# Minibinder interface with a bacterial RES domain-containing protein

Target, a bacterial RES domain-containing protein: MELWRISNYADLSGIGGLRANGRWHSQGRRIVYLADHPAAALLEMLVHLDRDLLPSSFQLLRIAVPDAIAVETVDEGTLPSAWRTRIGLTRQIGDRWLDRDTSALLRVPSVIVPHARNYLLNPAHHDASAVTVAEIIKAPFDPRLLAT

Starting minibinder: EPRWRRYSIKSVLEADGLFEVIQELLDLAEELIEALEFPTPEIREDFRRTLRKIRRIARPLSREYERGEAPAIDIEALLMFIFGLAQEAEAAA

Modelled complex:
């Protein structure tokens, strides 16, 4: 399986999660957010960024996940209808998954893109060492995305 | 070698004083913009303007971080903007 991340540093240690909150975790936890497609990774980044400040290029990581790696799933159908606005709920789900330490990967619904899935990587799980950065790709932003 | 290159996004995220190091990087980016020789003064002014926008984003994010409320994606975006600015300034010189 291939997953994708836009990041200027090519490791999967989850250090960003230690420093800050995310939708699926509380600050103080190592975690990596991965997208199921390069386009989804790009869109996740663009919705949070001031387009006036984008650099000319981005770094895309292709992440290799061996088929044997277990993936737990959060089924959207089991979530309350307002789950997209209830960040405390989604953080609790991710935090509990990290505490259980039962899988290296958790598949979660994307808030932004219907039918897209994001994957959370728990770097502390011992199967996480098999999840690797297979390729580092430097790519230009399409000029139509940059402010004029 | 320019002083901002002593840092990487990973090393900043590992630092004890995250926003102290971010402030140092902003100051180093300003120092770089003022020291470089650009083809026109308009190019330097464009970099100055971009840096001012980045500082305006950084200030409220620092306060959110002190309250434990800063989103990880916003911190990573800020670092992308700072390193991107420094890299593009050097390329334009």

All structures and binding outcomes described here were computed rather than measured.

## Helices 1 and 4

In step 1, threonine in place of the binder's Ile9 was predicted to strengthen binding greatly. Isoleucine had rested against target Asn8 and Tyr9. Threonine kept those contacts and added a hydrogen bond to Asn8, so a small branched side chain with a hydroxyl seemed to suit this polar loop. Thr9 entered the working design, the baseline for the next comparison.

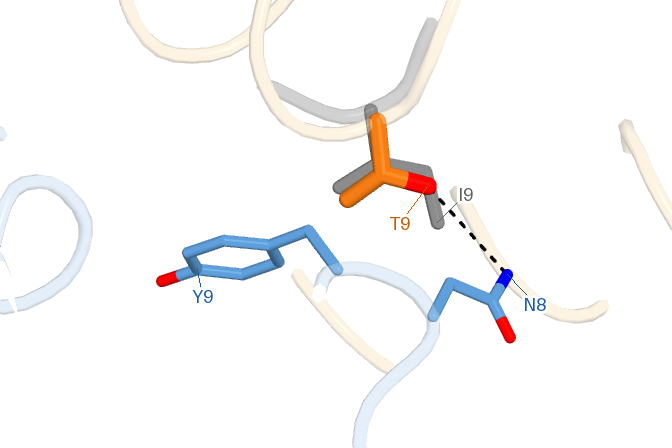
Threonine (orange) in place of Ile9 (gray), with target Asn8 and Tyr9 (blue). Throughout, dashed lines are the polar contacts of just the one model drawn; a bond that most other predictions lack is treated as absent in the text.

Step 2, leucine in place of Glu88, sharply reduced predicted binding and was not kept. Glutamate had lain against target Pro55 and hydrogen-bonded to the side chain and backbone of target Ser56. Leucine's side chain cannot make such bonds, which may explain why the variant had no reliable bound model.

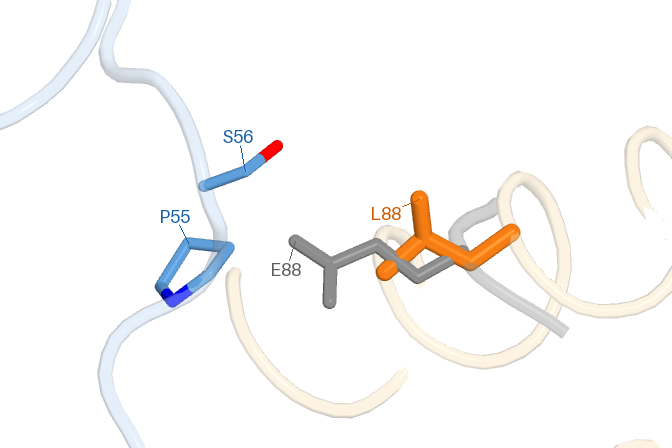
Leucine in place of Glu88, overlaid on the earlier pose, with target Pro55 and Ser56.

Aspartate in place of Leu79 and glutamine in place of Phe83, paired in step 3, were strongly disfavored by the calculation and dropped. Leu79 had only grazed target Asn8 and Phe83 had no consistent target contact, yet the variant could not be placed with confidence. The polar replacements may have destabilized the binder itself, though neither was tested alone.

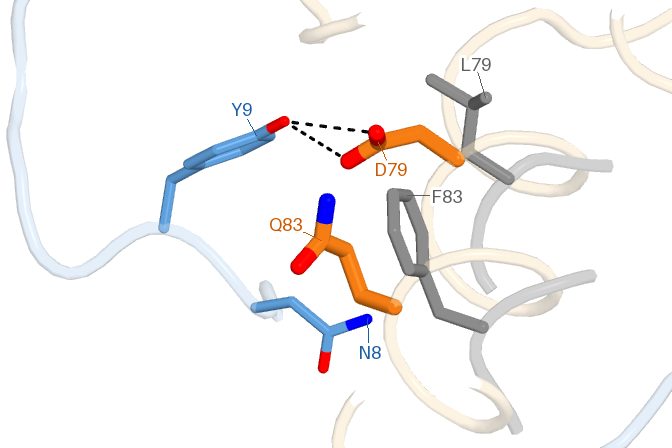
Aspartate in place of Leu79 and glutamine in place of Phe83, with target Asn8 and Tyr9.

## The loop before helix 4 and the patch around target Leu53

With threonine in place of Ala70 in step 4, predicted affinity decreased steeply, so alanine stayed. Alanine had brushed target Ala20 and Asn21. Threonine hydrogen-bonded to target Arg91, but binder Ala72 lost its contact with Ala20 and its backbone bond to Asn21. A branched side chain may have pulled the loop out of register.

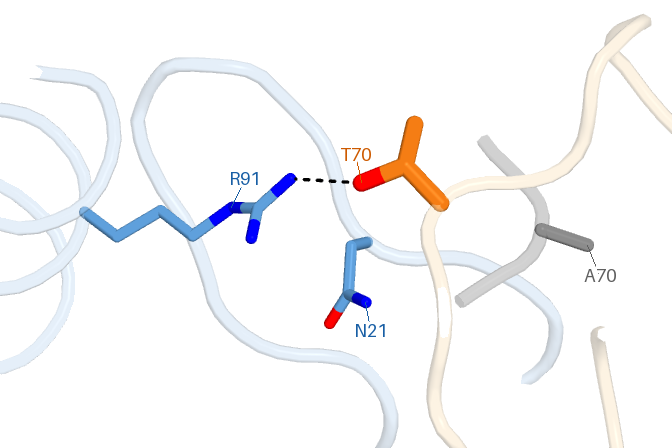
Threonine in place of Ala70, with target Asn21 and Arg91.

Step 5 put glutamine in place of Phe81 and was expected to enhance affinity greatly. Phenylalanine had contacted target Leu49, Leu53 and Leu54. Glutamine still met Leu49 and Leu53 and also hydrogen-bonded to the backbone of target Asp50. Despite its leucines, this loop apparently suited a slimmer, polar side chain better than an aromatic ring. Gln81 was carried forward.

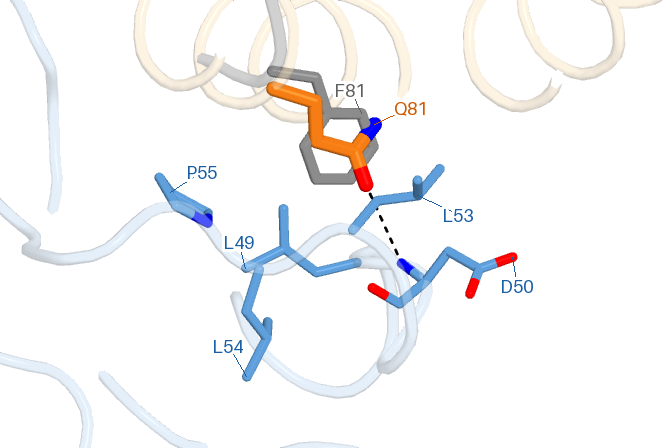
Glutamine in place of Phe81, with target Leu49, Asp50, Leu53, Leu54 and Pro55.

Lysine in place of Thr50 and aspartate in place of Pro71 improved predicted binding in step 6, and both joined the working design. The old residues had made only glancing contacts. Lys50 lay against target Leu53, and Asp71 formed a salt bridge with target Arg91. Binder Arg49 and Lys53 also gained salt bridges to target Asp52 and Asp50, respectively. Better charge pairing was a plausible cause, but the credit could not be divided.

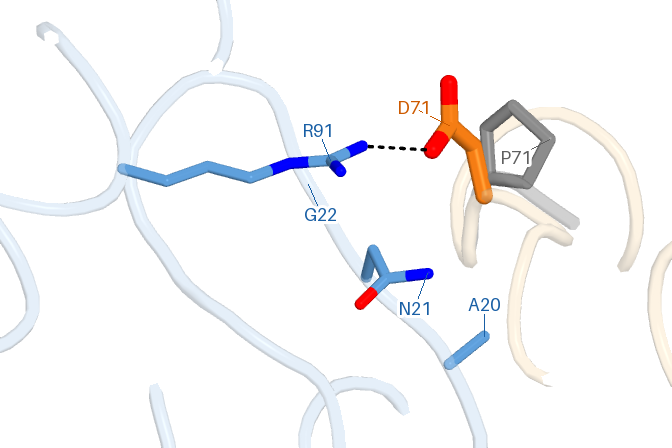
Aspartate in place of Pro71, with target Ala20, Asn21, Gly22 and Arg91.

## The target's N-terminal region

In step 7, tyrosine in place of Leu18 left predicted binding essentially unchanged, and leucine was retained. Both rested against target Arg19. Binder Glu14 gained a hydrogen bond to target Tyr9 while binder Thr9 and Lys10 lost contacts, perhaps an even trade.

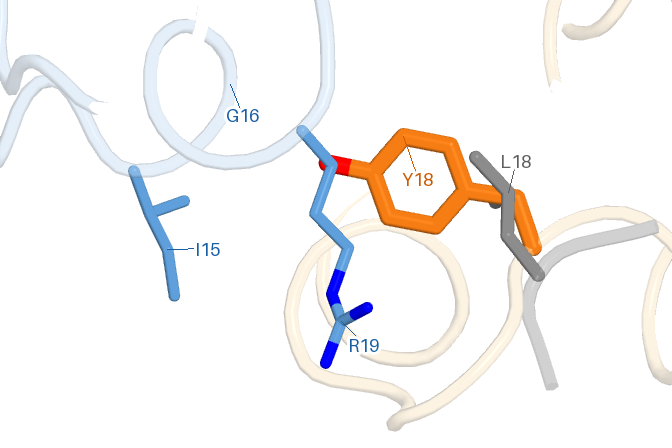
Tyrosine in place of Leu18, with target Ile15, Gly16 and Arg19.

Step 8, tyrosine in place of Glu76, was neither favored nor disfavored by the calculation. A salt bridge with target Arg5 gave way to hydrogen bonds with target Arg5 and Tyr9, plus packing against Tyr9. These may have offset the lost charge pair. Glu76 remained.

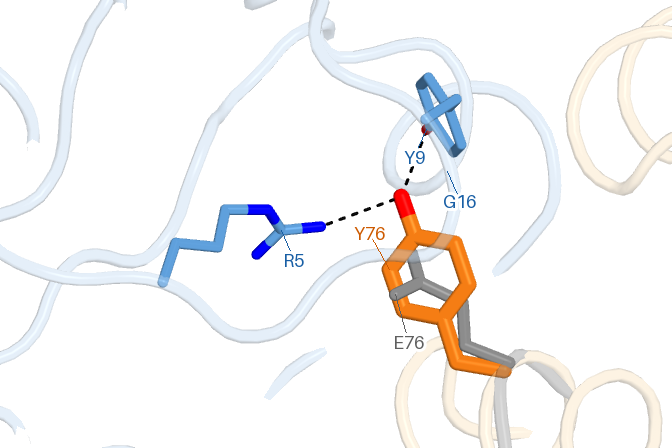
Tyrosine in place of Glu76, with target Arg5, Tyr9 and Gly16.

Arginine in place of Thr9 and lysine in place of Arg49 were together predicted to weaken binding in step 9, and neither was kept. Arg9 bonded to the backbone of target Asn8 but lacked threonine's contact with target Tyr9. Lys49 did not maintain the salt bridge to target Asp52, possibly because lysine has less reach. Either loss could have mattered.

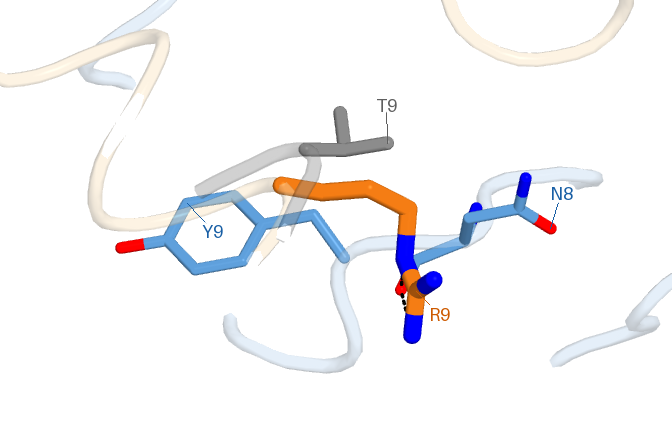
Arginine in place of Thr9, with target Asn8 and Tyr9.

## The binder's loops and adjoining helices

Step 10 combined glutamate in place of Asp16 with leucine in place of Asp71; predicted affinity held about level, and the pair was set aside. Glu16 bonded through its backbone to target Arg19, which Asp16 had only skimmed. Leu71 exchanged the salt bridge to target Arg91 for contact with target Asn21 and Gly22, suggesting that the bridge was replaceable.

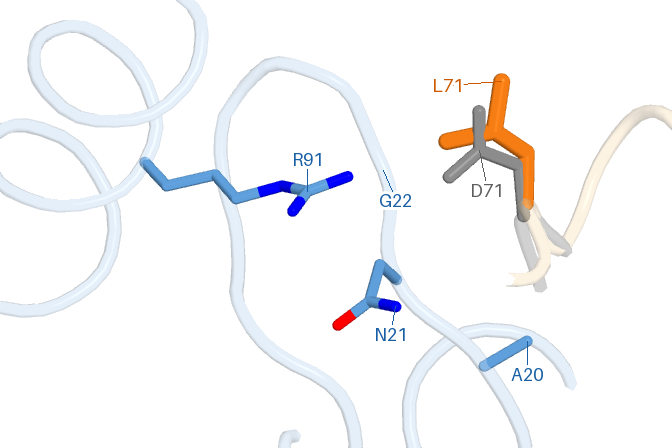
Leucine in place of Asp71, with target Ala20, Asn21, Gly22 and Arg91.

Serine in place of Asp74, in step 11, made little difference to predicted binding and was not adopted. Aspartate had hydrogen-bonded to target His48, which the shorter serine scarcely reached. That bond apparently contributed little.

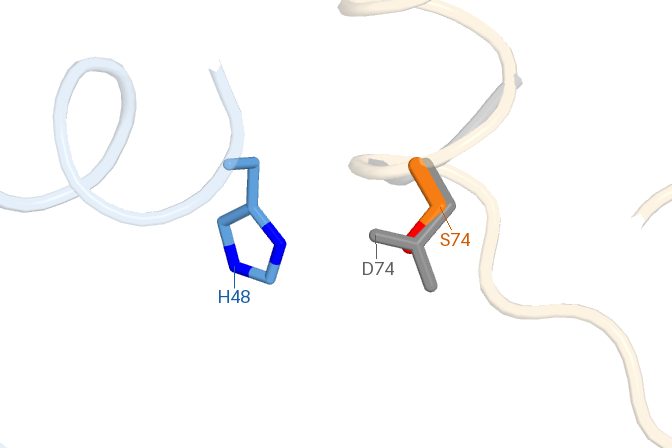
Serine in place of Asp74, with target His48.

In step 12, asparagine in place of Val12 and histidine in place of Lys50 were expected to reduce affinity greatly and were discarded. His50 contacted target Leu53 as lysine had, and position 12 shifted from grazing target Arg19 to grazing target Tyr9. Binder Thr9, however, lost its hold on both Asn8 and Tyr9 of the target. Asparagine may have unsettled the packing of helix 1, although histidine could not be ruled out.

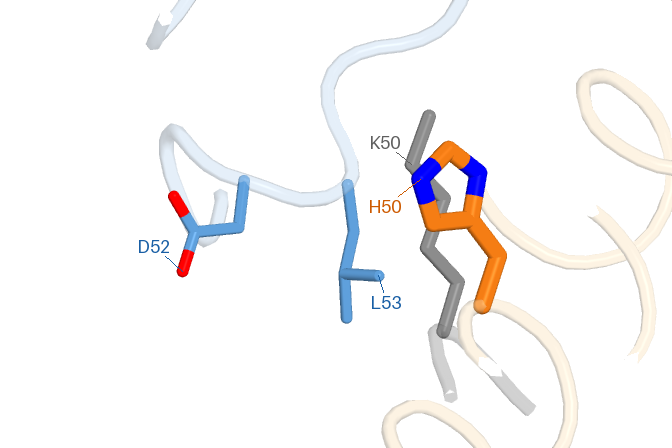
Histidine in place of Lys50, with target Asp52 and Leu53.

Step 13 paired leucine in place of Asp71 with serine in place of Ala72, and predicted affinity decreased sharply. Leu71 traded the bridge to target Arg91 for a backbone bond to target Gln27. Ser72 lost alanine's contacts with target Gly16 and Ala20 and its backbone bond to target Asn21. Since Leu71 had been tolerated in step 10, serine or the combination was the likelier cause. Neither was retained.

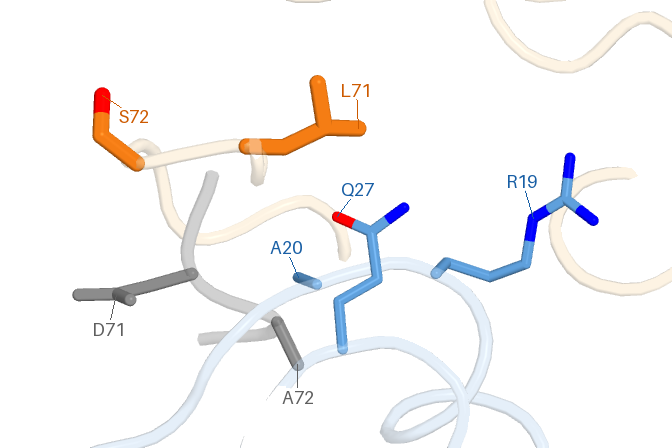
Leucine in place of Asp71 and serine in place of Ala72, with the old binder overlaid on the new pose and target Arg19, Ala20 and Gln27.

With tyrosine in place of Glu14 and aspartate in place of Glu69 in step 14, predicted binding was much the same, and the working design stood. Tyr14 preserved contact with target Ile15 and added a hydrogen bond to target Ser13, to no evident benefit. Either acid at position 69 only brushed target Asn21.

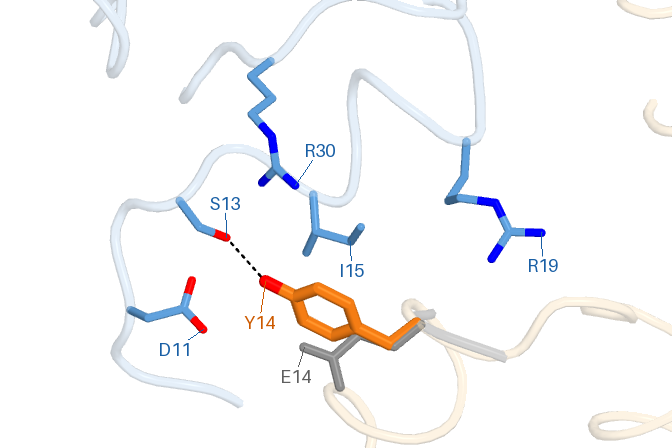
Tyrosine in place of Glu14, with target Asp11, Ser13, Ile15, Arg19 and Arg30.

## The surfaces around target Leu49 and Arg19

Methionine in place of Ile54 and aspartate in place of Gln81 had no clear effect on predicted affinity in step 15 and were not carried forward. Methionine met target Leu53 as isoleucine had. Asp81 also kept Leu53 but lost target Leu49 and the backbone bond to target Asp50. That bond alone therefore seemed unlikely to explain step 5.

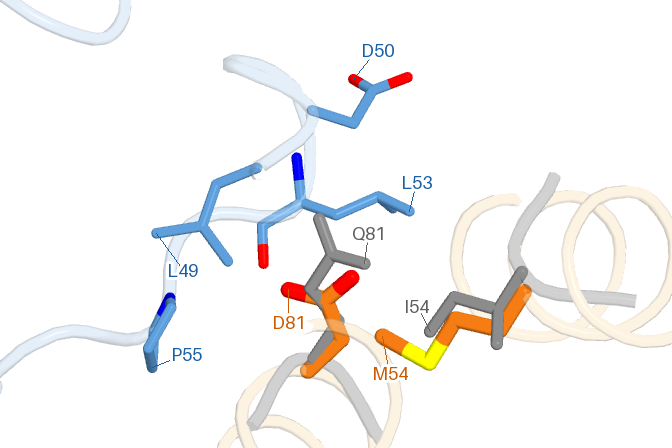
Aspartate in place of Gln81 and methionine in place of Ile54, with target Leu49, Asp50, Leu53 and Pro55.

Step 16, tyrosine in place of Ala15, was about neutral in the calculation, so alanine stayed. The hydrogen bond to target Arg19 persisted, presumably because it came from the binder's backbone. Binder Leu18 and Tyr65 lost their Arg19 contacts without apparent net cost.

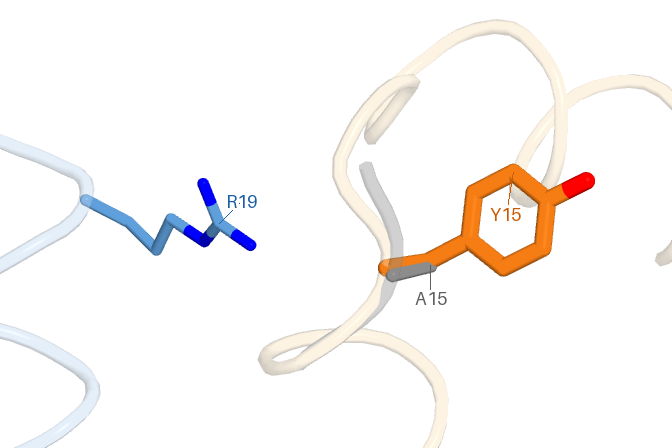
Tyrosine in place of Ala15, with target Arg19.

In step 17, tryptophan in place of Ala72 left predicted affinity roughly where it was and was not taken up. Unlike serine, it preserved the contacts with target Gly16 and Ala20 and the backbone bond to target Asn21. It also reached target Arg19, a gain perhaps balanced by contacts lost at binder Thr9 and Lys10.

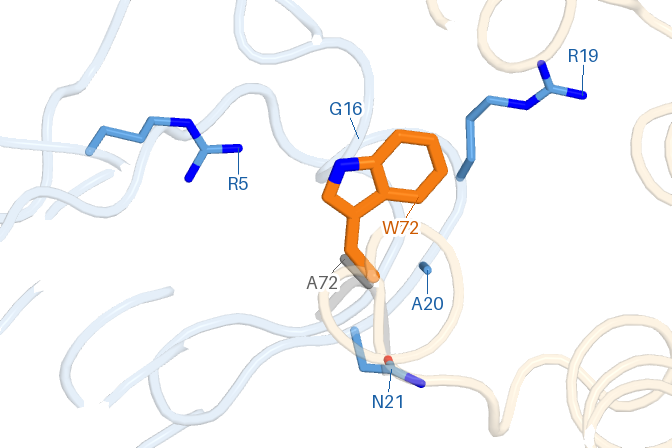
Tryptophan in place of Ala72, with target Arg5, Gly16, Arg19, Ala20 and Asn21.

Threonine in place of Ala15 and arginine in place of Ala77 reduced predicted binding in step 18 and were left out. Ala77 had rested against target His48, whereas arginine met target Leu49 and hydrogen-bonded to the backbone of target Glu44, Met45 and Val47. Thr15 lost the backbone bond to target Arg19, and the surrounding contacts rearranged. Either that shift or the bulk of arginine may have outweighed the new bonds.

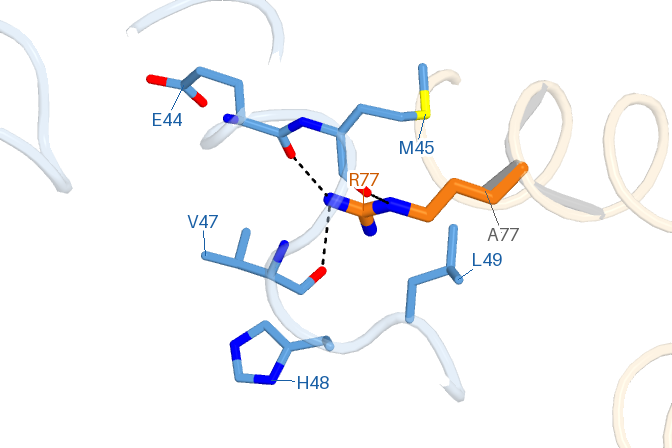
Arginine in place of Ala77, with target Glu44, Met45, Val47, His48 and Leu49.

## The whole interface

The best design in the series was the working design from step 6, carrying Thr9, Lys50, Asp71 and Gln81. It was predicted to bind far better than the start, and its interface was modelled with confidence.

Its sequence: EPRWRRYSTKSVLEADGLFEVIQELLDLAEELIEALEFPTPEIREDFRRKLRKIRRIARPLSREYERGEADAIDIEALLMQIFGLAQEAEAAA

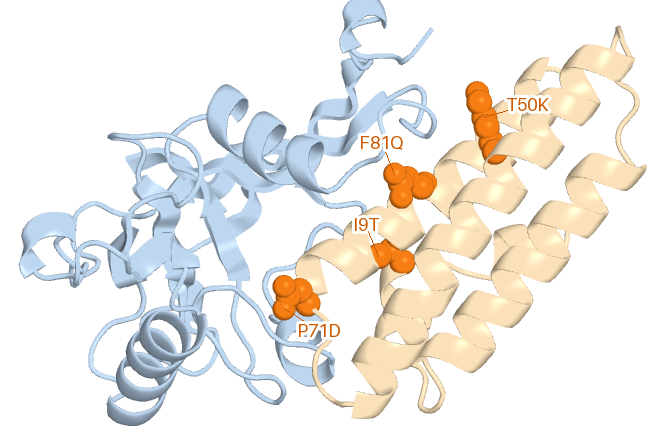
The final complex, with the target pale blue, the binder pale orange and side chains that differ from the start as orange spheres.

The predictions most clearly favored modest polar side chains that could also pack: threonine at binder position 9, beside target Asn8 and Tyr9, and glutamine over phenylalanine at 81, beside target Leu49 and Leu53. They favored hydrogen-bonding glutamate over leucine at 88, opposite target Ser56. The preferred design also set a basic helix 3 (Arg49, Lys50 and Lys53) against target Asp50, Asp52 and Leu53, though that evidence came from paired replacements.

Backbone bonds carried much of the remaining modelled interface, linking binder positions 13 and 15 to target Arg19, and 68, 70 and 72 to target Asn21. Alanine suited 70, while alanine or tryptophan served at 72. Binder positions 14, 16, 18, 54, 69, 71, 74 and 76 each tolerated an alternative without predicted gain.

The calculations argued against threonine at 70 and, from paired replacements only, against serine at 72 and polar residues in place of Val12, Leu79 and Phe83, even though those hydrophobic residues hardly met the target. The pairs that introduced arginine at 9 or 77 were also disfavored, and a new hydrogen bond was not by itself a sign of better predicted binding.